User: The target is an AMIN domain-containing protein from an Actinomycetota bacterium.

Target sequence: MRLIAPVLVSILALTGCQSSPGGSATPGSSGSATSAVLPPVMLDPNVETHAFLPMGQTLVLTVTDPGNWSAKVLDPSIVKFVKGGNQGSWDANPSFTPLKPATTLVTLTDPQGKEIQISIEVVDGADFPDLVPTKETVALSQQVIGLKEEDAVVIIKGSGCNVRIARRDKEEFVLTADYSARRINLEIDGDVVTKATIG

Starting nanobody, numbered sequentially: QVQLQESGGGLVQAGGSLRLSCVASGRNLSNNAMVWFRQAPGKERKFVAAILRRRARYAESVKGRFTISRDNAKNTVHLQMNSLKPEDTAVYYCHSKRIGSGEDYWGKGTQVTVSS

This is the structural model for those sequences.
Amino acid sequence: MRLIAPVLVSILALTGCQSSPGGSATPGSSGSATSAVLPPVMLDPNVETHAFLPMGQTLVLTVTDPGNWSAKVLDPSIVKFVKGGNQGSWDANPSFTPLKPATTLVTLTDPQGKEIQISIEVVDGADFPDLVPTKETVALSQQVIGLKEEDAVVIIKGSGCNVRIARRDKEEFVLTADYSARRINLEIDGDVVTKATIG
Amino acid sequence: QVQLQESGGGLVQAGGSLRLSCVASGRNLSNNAMVWFRQAPGKERKFVAAILRRRARYAESVKGRFTISRDNAKNTVHLQMNSLKPEDTAVYYCHSKRIGSGEDYWGKGTQVTVSS
């Protein structure tokens, strides 16, 4: 008699878009999905004086002369300033790492010594579970750039994520107006993924 | 593609009120941070107000006079502007920031002119 195994094969959640379903983790899923960096929140302090900053993301100041900016954080238990500057082949922008959900004022000093005050409101991703994609979903969106469309679609679906084609060459497609943190929208040029966005 | 369209600008006397609207098309933005900016003639563009879900934040110069709100069913953000002053004269821009992605979108702006 053949195995009628009651093996509940949890197709072990590729850690991409599935919220961790109850079930065993697969050791074979060793891709450094946990090494993926969430996209930063970008802020131009000459224009914006307030930012919402989710826990797990970095706030990046989009400024000129990035190595010559400094910051005084009123409550340093809320965010940590990371000074910008030369990283060899590129200059890092100044940034803030969120530490706990709360609001703090920050006094920035630009390269000419001018002070600019901003407010950073760190928000807990648990309060917005439908807003913030997982690190694994973000990593997947980056990994598919440069792949052929067919291959990217297979990988995205295999990770439990939804996929849409937003544009193929010069043809733009009509997409539904909703947002999903578990969906990757692809732009395709010459059968190759050239852009991937979560939404 | 996402497009933001502002409306509701115009000419108003000091002390008057206007209500700006920003309608999004192409994508539902209910989970984005929505921001109003303004740019006075000859000045840099400046933050006015922002909303994420139900959390509203304001520039000090407009607190108590302006109210930001959103209607997710209509994919629309509003800026109620009361007790308008001549220094509120500017082009007002709607801006959308997607949380977790780094994408952003800008409207084309609507003129607000406050006469003394």

Advisor: All structures and binding effects here are computational predictions, with no experimental measurements behind them.

User: Would changing the binder's glycine 26 to aspartate, arginine 53 to tyrosine and glycine 100 to aspartate mature affinity?

Advisor: No, predicted affinity stays about flat. These substitutions add negative charge to CDR1 and CDR3 and remove a positive one from CDR2, but neither sequence docks reliably. The starting nanobody remains the working design.

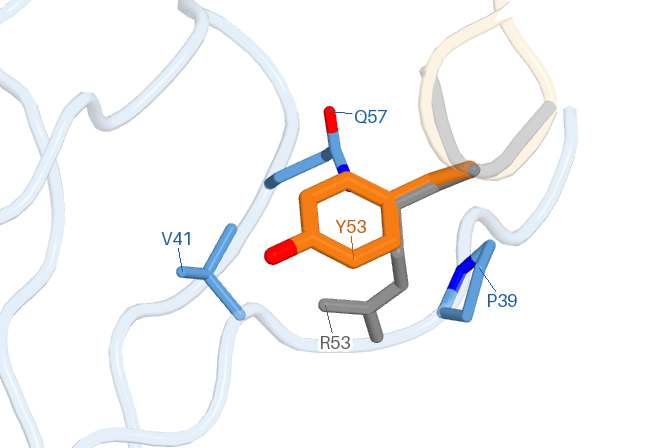
Arginine 53 to tyrosine near target Pro39, Val41 and Gln57, overlaid on the variant's pose, with the old side chain gray, the new orange and target residues blue. The close-ups each come from a single predicted structure, whose polar contacts are dashed; the description keeps to bonds found in a majority of the models.

User: Would arginine 27 to tyrosine, alanine 50 to leucine and leucine 52 to tyrosine disrupt binding?

Advisor: Yes, predicted binding weakens, so we keep the original. CDR2 gains bulk and CDR1 loses a charge, but with placement still uncertain, no contact explains the decline.

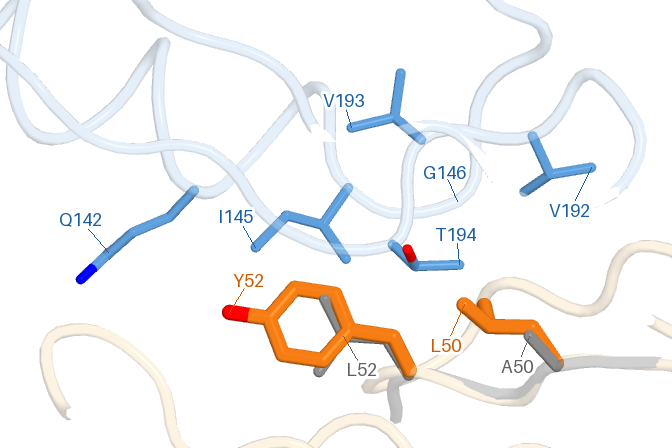
Alanine 50 to leucine and leucine 52 to tyrosine, overlaid on the variant's pose near target Gln142, Ile145 and Val193.

User: With arginine 27 to lysine, arginine 53 to tyrosine and glycine 102 to serine, should the binder improve?

Advisor: No, expect a decline. This variant alters all three loops without finding a dependable fit, and is set aside.

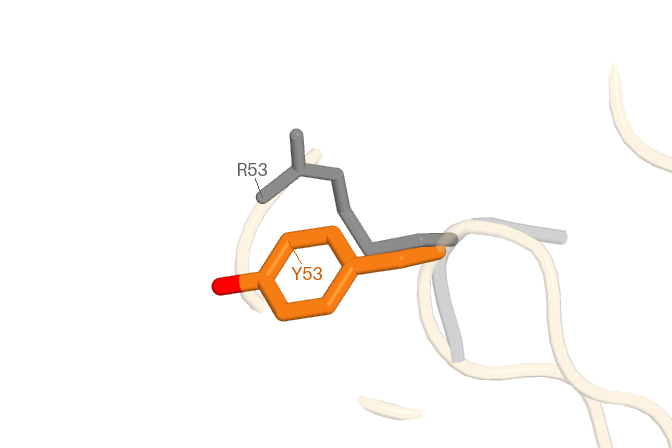
Arginine 53 to tyrosine, overlaid on the variant's pose, with no target residue near enough to draw.

User: What would you expect from arginine 55 to lysine, arginine 57 to phenylalanine and arginine 98 to glycine?

Advisor: Expect weaker binding, likely. CDR2 and CDR3 each lose a positive charge, but the docking is too uncertain to say why that might matter. Nothing carries forward.

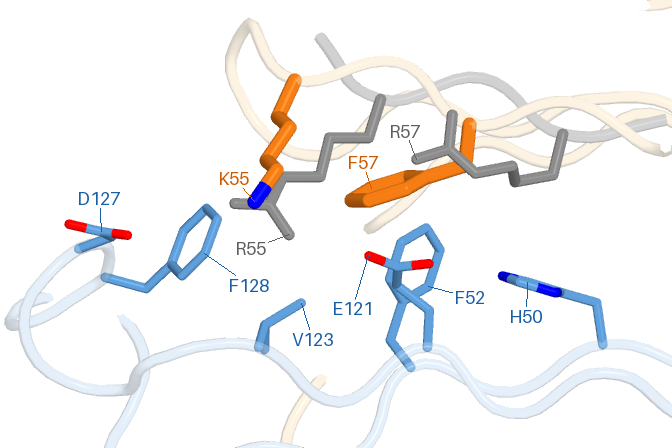
Arginine 55 to lysine and arginine 57 to phenylalanine near target His50, Phe52, Glu121 and Phe128.

User: Would you keep or drop arginine 27 to serine, isoleucine 51 to leucine and arginine 57 to lysine?

Advisor: Drop them; predicted binding suffers. Both CDR2 substitutions are conservative, and there is no trustworthy interface to reveal the cause.

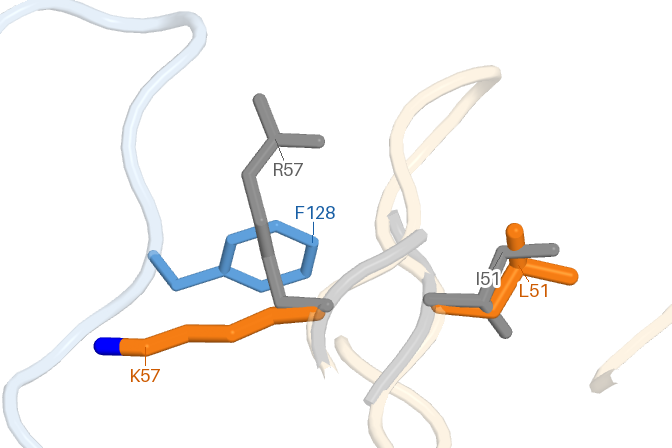
Isoleucine 51 to leucine and arginine 57 to lysine, overlaid on the variant's pose near target Phe128.

User: Is arginine 55 to valine alone an affinity-maturing change?

Advisor: No, it erodes predicted affinity and is discarded. CDR2 trades a long, charged side chain for a short, hydrophobic one. Reach or charge may matter here, though the unsettled pose cannot confirm it.

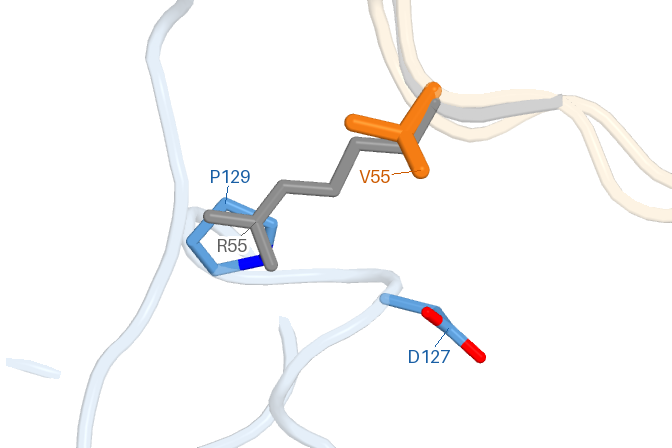
Arginine 55 to valine, overlaid on the variant's pose near target Asp127 and Pro129.

User: Would asparagine 28 to aspartate, arginine 55 to threonine and glycine 102 to serine disrupt binding?

Advisor: Yes, modelled binding falls, so we leave them out. Position 55 again becomes short and uncharged, but the other substitutions and the doubtful docking obscure its role.

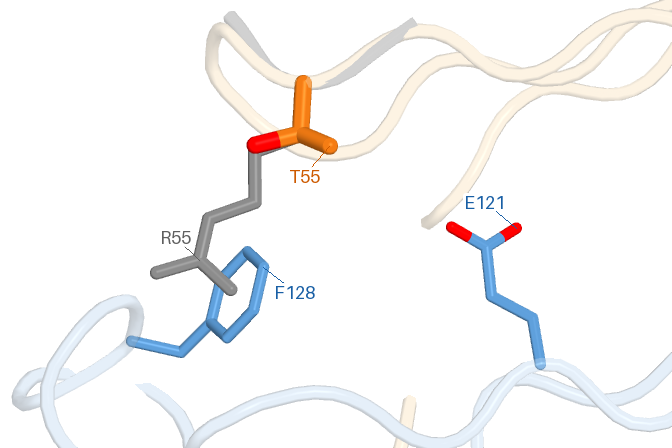
Arginine 55 to threonine, overlaid on the variant's pose near target Glu121 and Phe128.

User: Should arginine 57 to asparagine, serine 101 to proline and glycine 102 to asparagine improve things?

Advisor: No, a decline is predicted. The latter two would tend to stiffen CDR3, but no credible binding mode emerges to interpret. The working design stands.

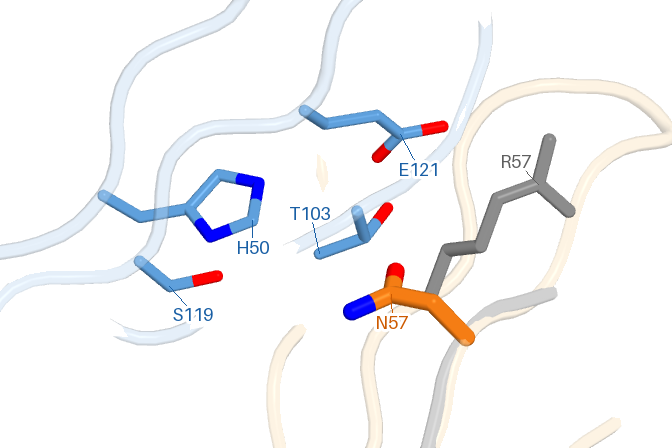
Arginine 57 to asparagine, overlaid on the variant's pose near target His50, Ser119 and Glu121.

User: What would you expect from leucine 52 to tyrosine by itself?

Advisor: Weaker binding is expected, so Leu52 stays. Both variants with tyrosine here decline, suggesting that the larger, more polar ring suits this CDR2 position poorly, although neither yields reliable contacts.

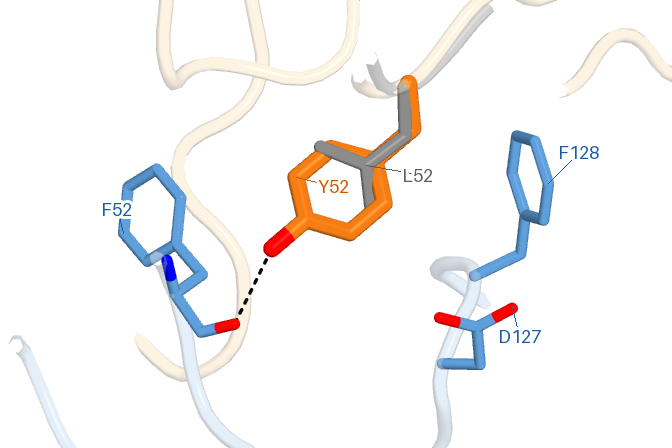
Leucine 52 to tyrosine, overlaid on the variant's pose near target Phe52, Asp127 and Phe128.

User: Keep or drop alanine 50 to proline?

Advisor: Keep it; predicted binding improves, making this the working design. The nanobody now docks in a defined way, with Pro50, at the start of CDR2, against target Phe52. Proline's ring often sits well on aromatic side chains, and its rigidity may also steady the loop.

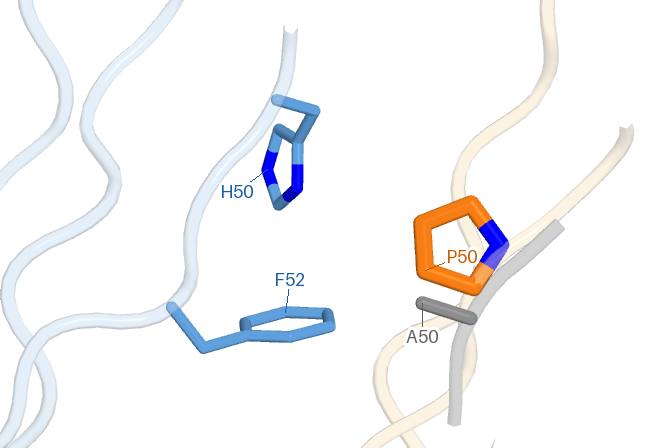
Alanine 50 to proline beside target His50 and Phe52.

User: Would methionine 34 to arginine, arginine 57 to lysine and glycine 100 to phenylalanine mature affinity?

Advisor: No, predicted affinity drops sharply, and we reject them. Beforehand, binder Arg57 lies against target His50 and Phe52 and forms a salt bridge with Glu121, while Gly100 grazes target Pro39, Gln57, Leu131 and Tyr179. Afterwards the defined pose is gone. Binder Met34 has no lasting target contact and usually points into a nanobody's core, so a buried charge is a plausible cause, but nothing isolates it.

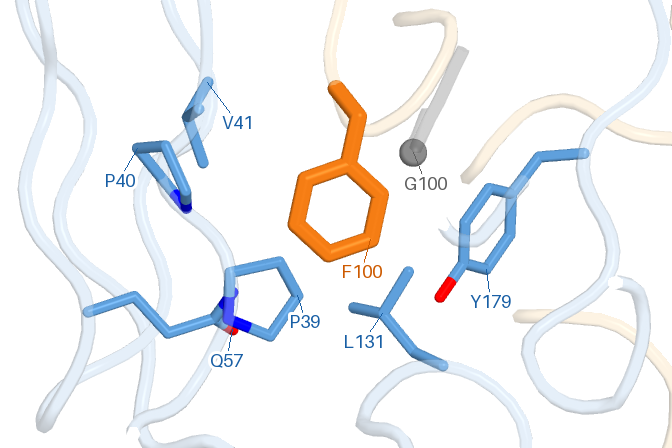
Glycine 100 to phenylalanine near target Pro39, Gln57, Leu131 and Tyr179.

User: Would arginine 53 to glycine, arginine 57 to serine and glycine 100 to leucine disrupt binding?

Advisor: No, predicted binding strengthens greatly, and this becomes the working design. In CDR3, Leu100 rests on target Pro133 and Tyr179, covering hydrophobic surface where glycine offers no side chain. Ser57 gives up arginine's ring contacts and salt bridge but hydrogen-bonds to target Glu121. Position 53 loses its hydrogen bond to the backbone of target Asp127 and its contact with Phe128, and just brushes Leu131.

The shorter CDR2 side chains may let the binder reseat. Its Ala33 now meets target Phe52, its Glu44 pairs with target Lys114, and its Phe47 shifts a backbone hydrogen bond from target Val47 to Thr49. Binder Phe37 leaves target Val47, and binder Lys46 loses its bond to target Asn46. The credit belongs to the set as a whole.

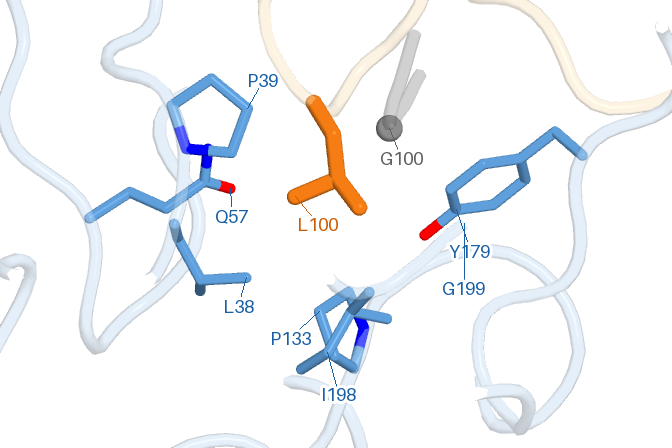
Glycine 100 to leucine near target Pro39, Pro133 and Tyr179.

User: If we introduce isoleucine 99 to leucine, should the binder improve?

Advisor: No, expect a steep decline, so Ile99 stays. This CDR3 residue leans on target Pro54, and with leucine the docking becomes unreliable. Only the branching differs, which suggests sensitivity to shape in this version of the loop.

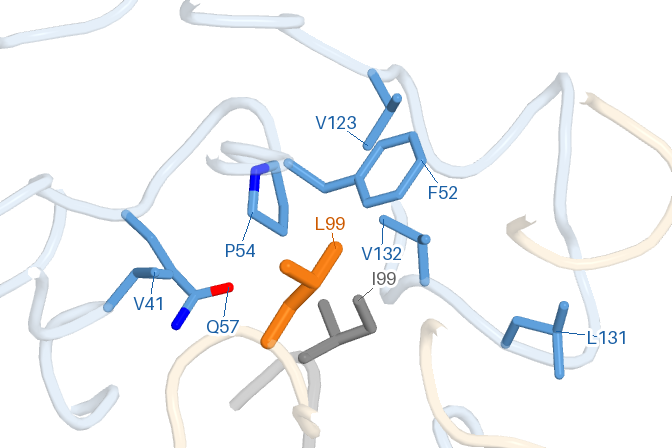
Isoleucine 99 to leucine, laid onto the earlier design's pose near target Phe52, Pro54 and Gln57.

User: What would you expect from arginine 54 to lysine?

Advisor: Expect roughly unchanged binding. Neither side chain holds a stable target contact from this CDR2 position, and the charge is preserved. The working design retains Arg54.

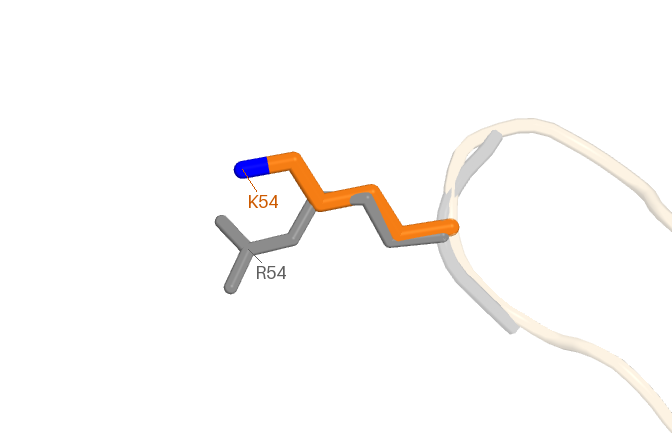
Arginine 54 to lysine, with no target residue near enough to draw.

User: Keep or drop arginine 55 to lysine, arginine 98 to glycine and isoleucine 99 to leucine?

Advisor: Keep them; predicted binding improves. Lys55 preserves arginine's salt bridge with target Glu121 and its contact with Phe128. Gly98 gives up only a glancing touch on target Tyr179. Leu99 still meets target Pro54, and adds contact with Phe52 and a backbone hydrogen bond to Gln57. Binder Leu100 also reaches target Pro39, and binder Ser101 settles against Tyr179.

Since Leu99 fares badly alone, flexible Gly98 may let the loop accommodate it, though no variant separates that from Lys55. Context matters for Lys55 and Gly98 too, as both appear in an earlier variant that declines.

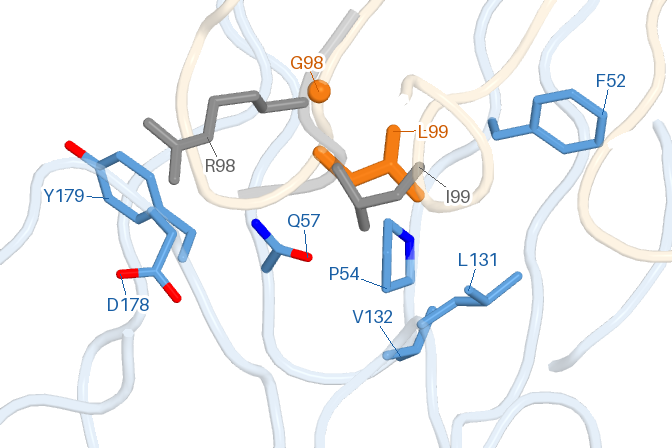
Arginine 98 to glycine and isoleucine 99 to leucine near target Phe52, Pro54, Gln57 and Tyr179.

User: Which design is best overall?

Advisor: That one, with a confidently modelled interface and far better predicted binding than the start. It carries Pro50, Gly53, Lys55, Ser57, Gly98, Leu99 and Leu100.

Final sequence: QVQLQESGGGLVQAGGSLRLSCVASGRNLSNNAMVWFRQAPGKERKFVAPILGRKASYAESVKGRFTISRDNAKNTVHLQMNSLKPEDTAVYYCHSKGLLSGEDYWGKGTQVTVSS

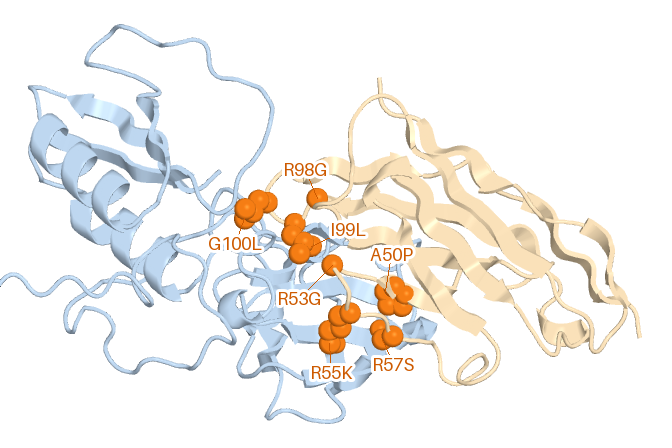
The final complex, with the target pale blue, the binder pale orange and side chains that differ from the start as orange spheres.

User: What does this target want from a binder?

Advisor: The predictions favor compact, nonpolar side chains around target Phe52, supplied by binder Ala33, Pro50, Leu52 and Leu99. Leu52 also covers target Val123, Phe128 and Leu131, while Leu100 spans target Pro39, Pro133, Tyr179 and Ala181. In the framework, aromatic Phe37, Phe47 and Trp106 lie along the target's stretch from Val47 to His50.

Complementary polar groups complete the modelled interface. Target Glu121 takes a positive charge from binder position 55 and a hydrogen bond from Ser57. Binder Lys97 pairs with target Glu48, and binder Glu44 with target Lys114. Binder Asp104 sits near target Glu48, a possible repulsion that remains untested.

The predictions argue against tyrosine at binder position 52 and a short, uncharged residue at 55, though both findings come from uncertain poses, and against leucine at 99 without its accompanying substitutions.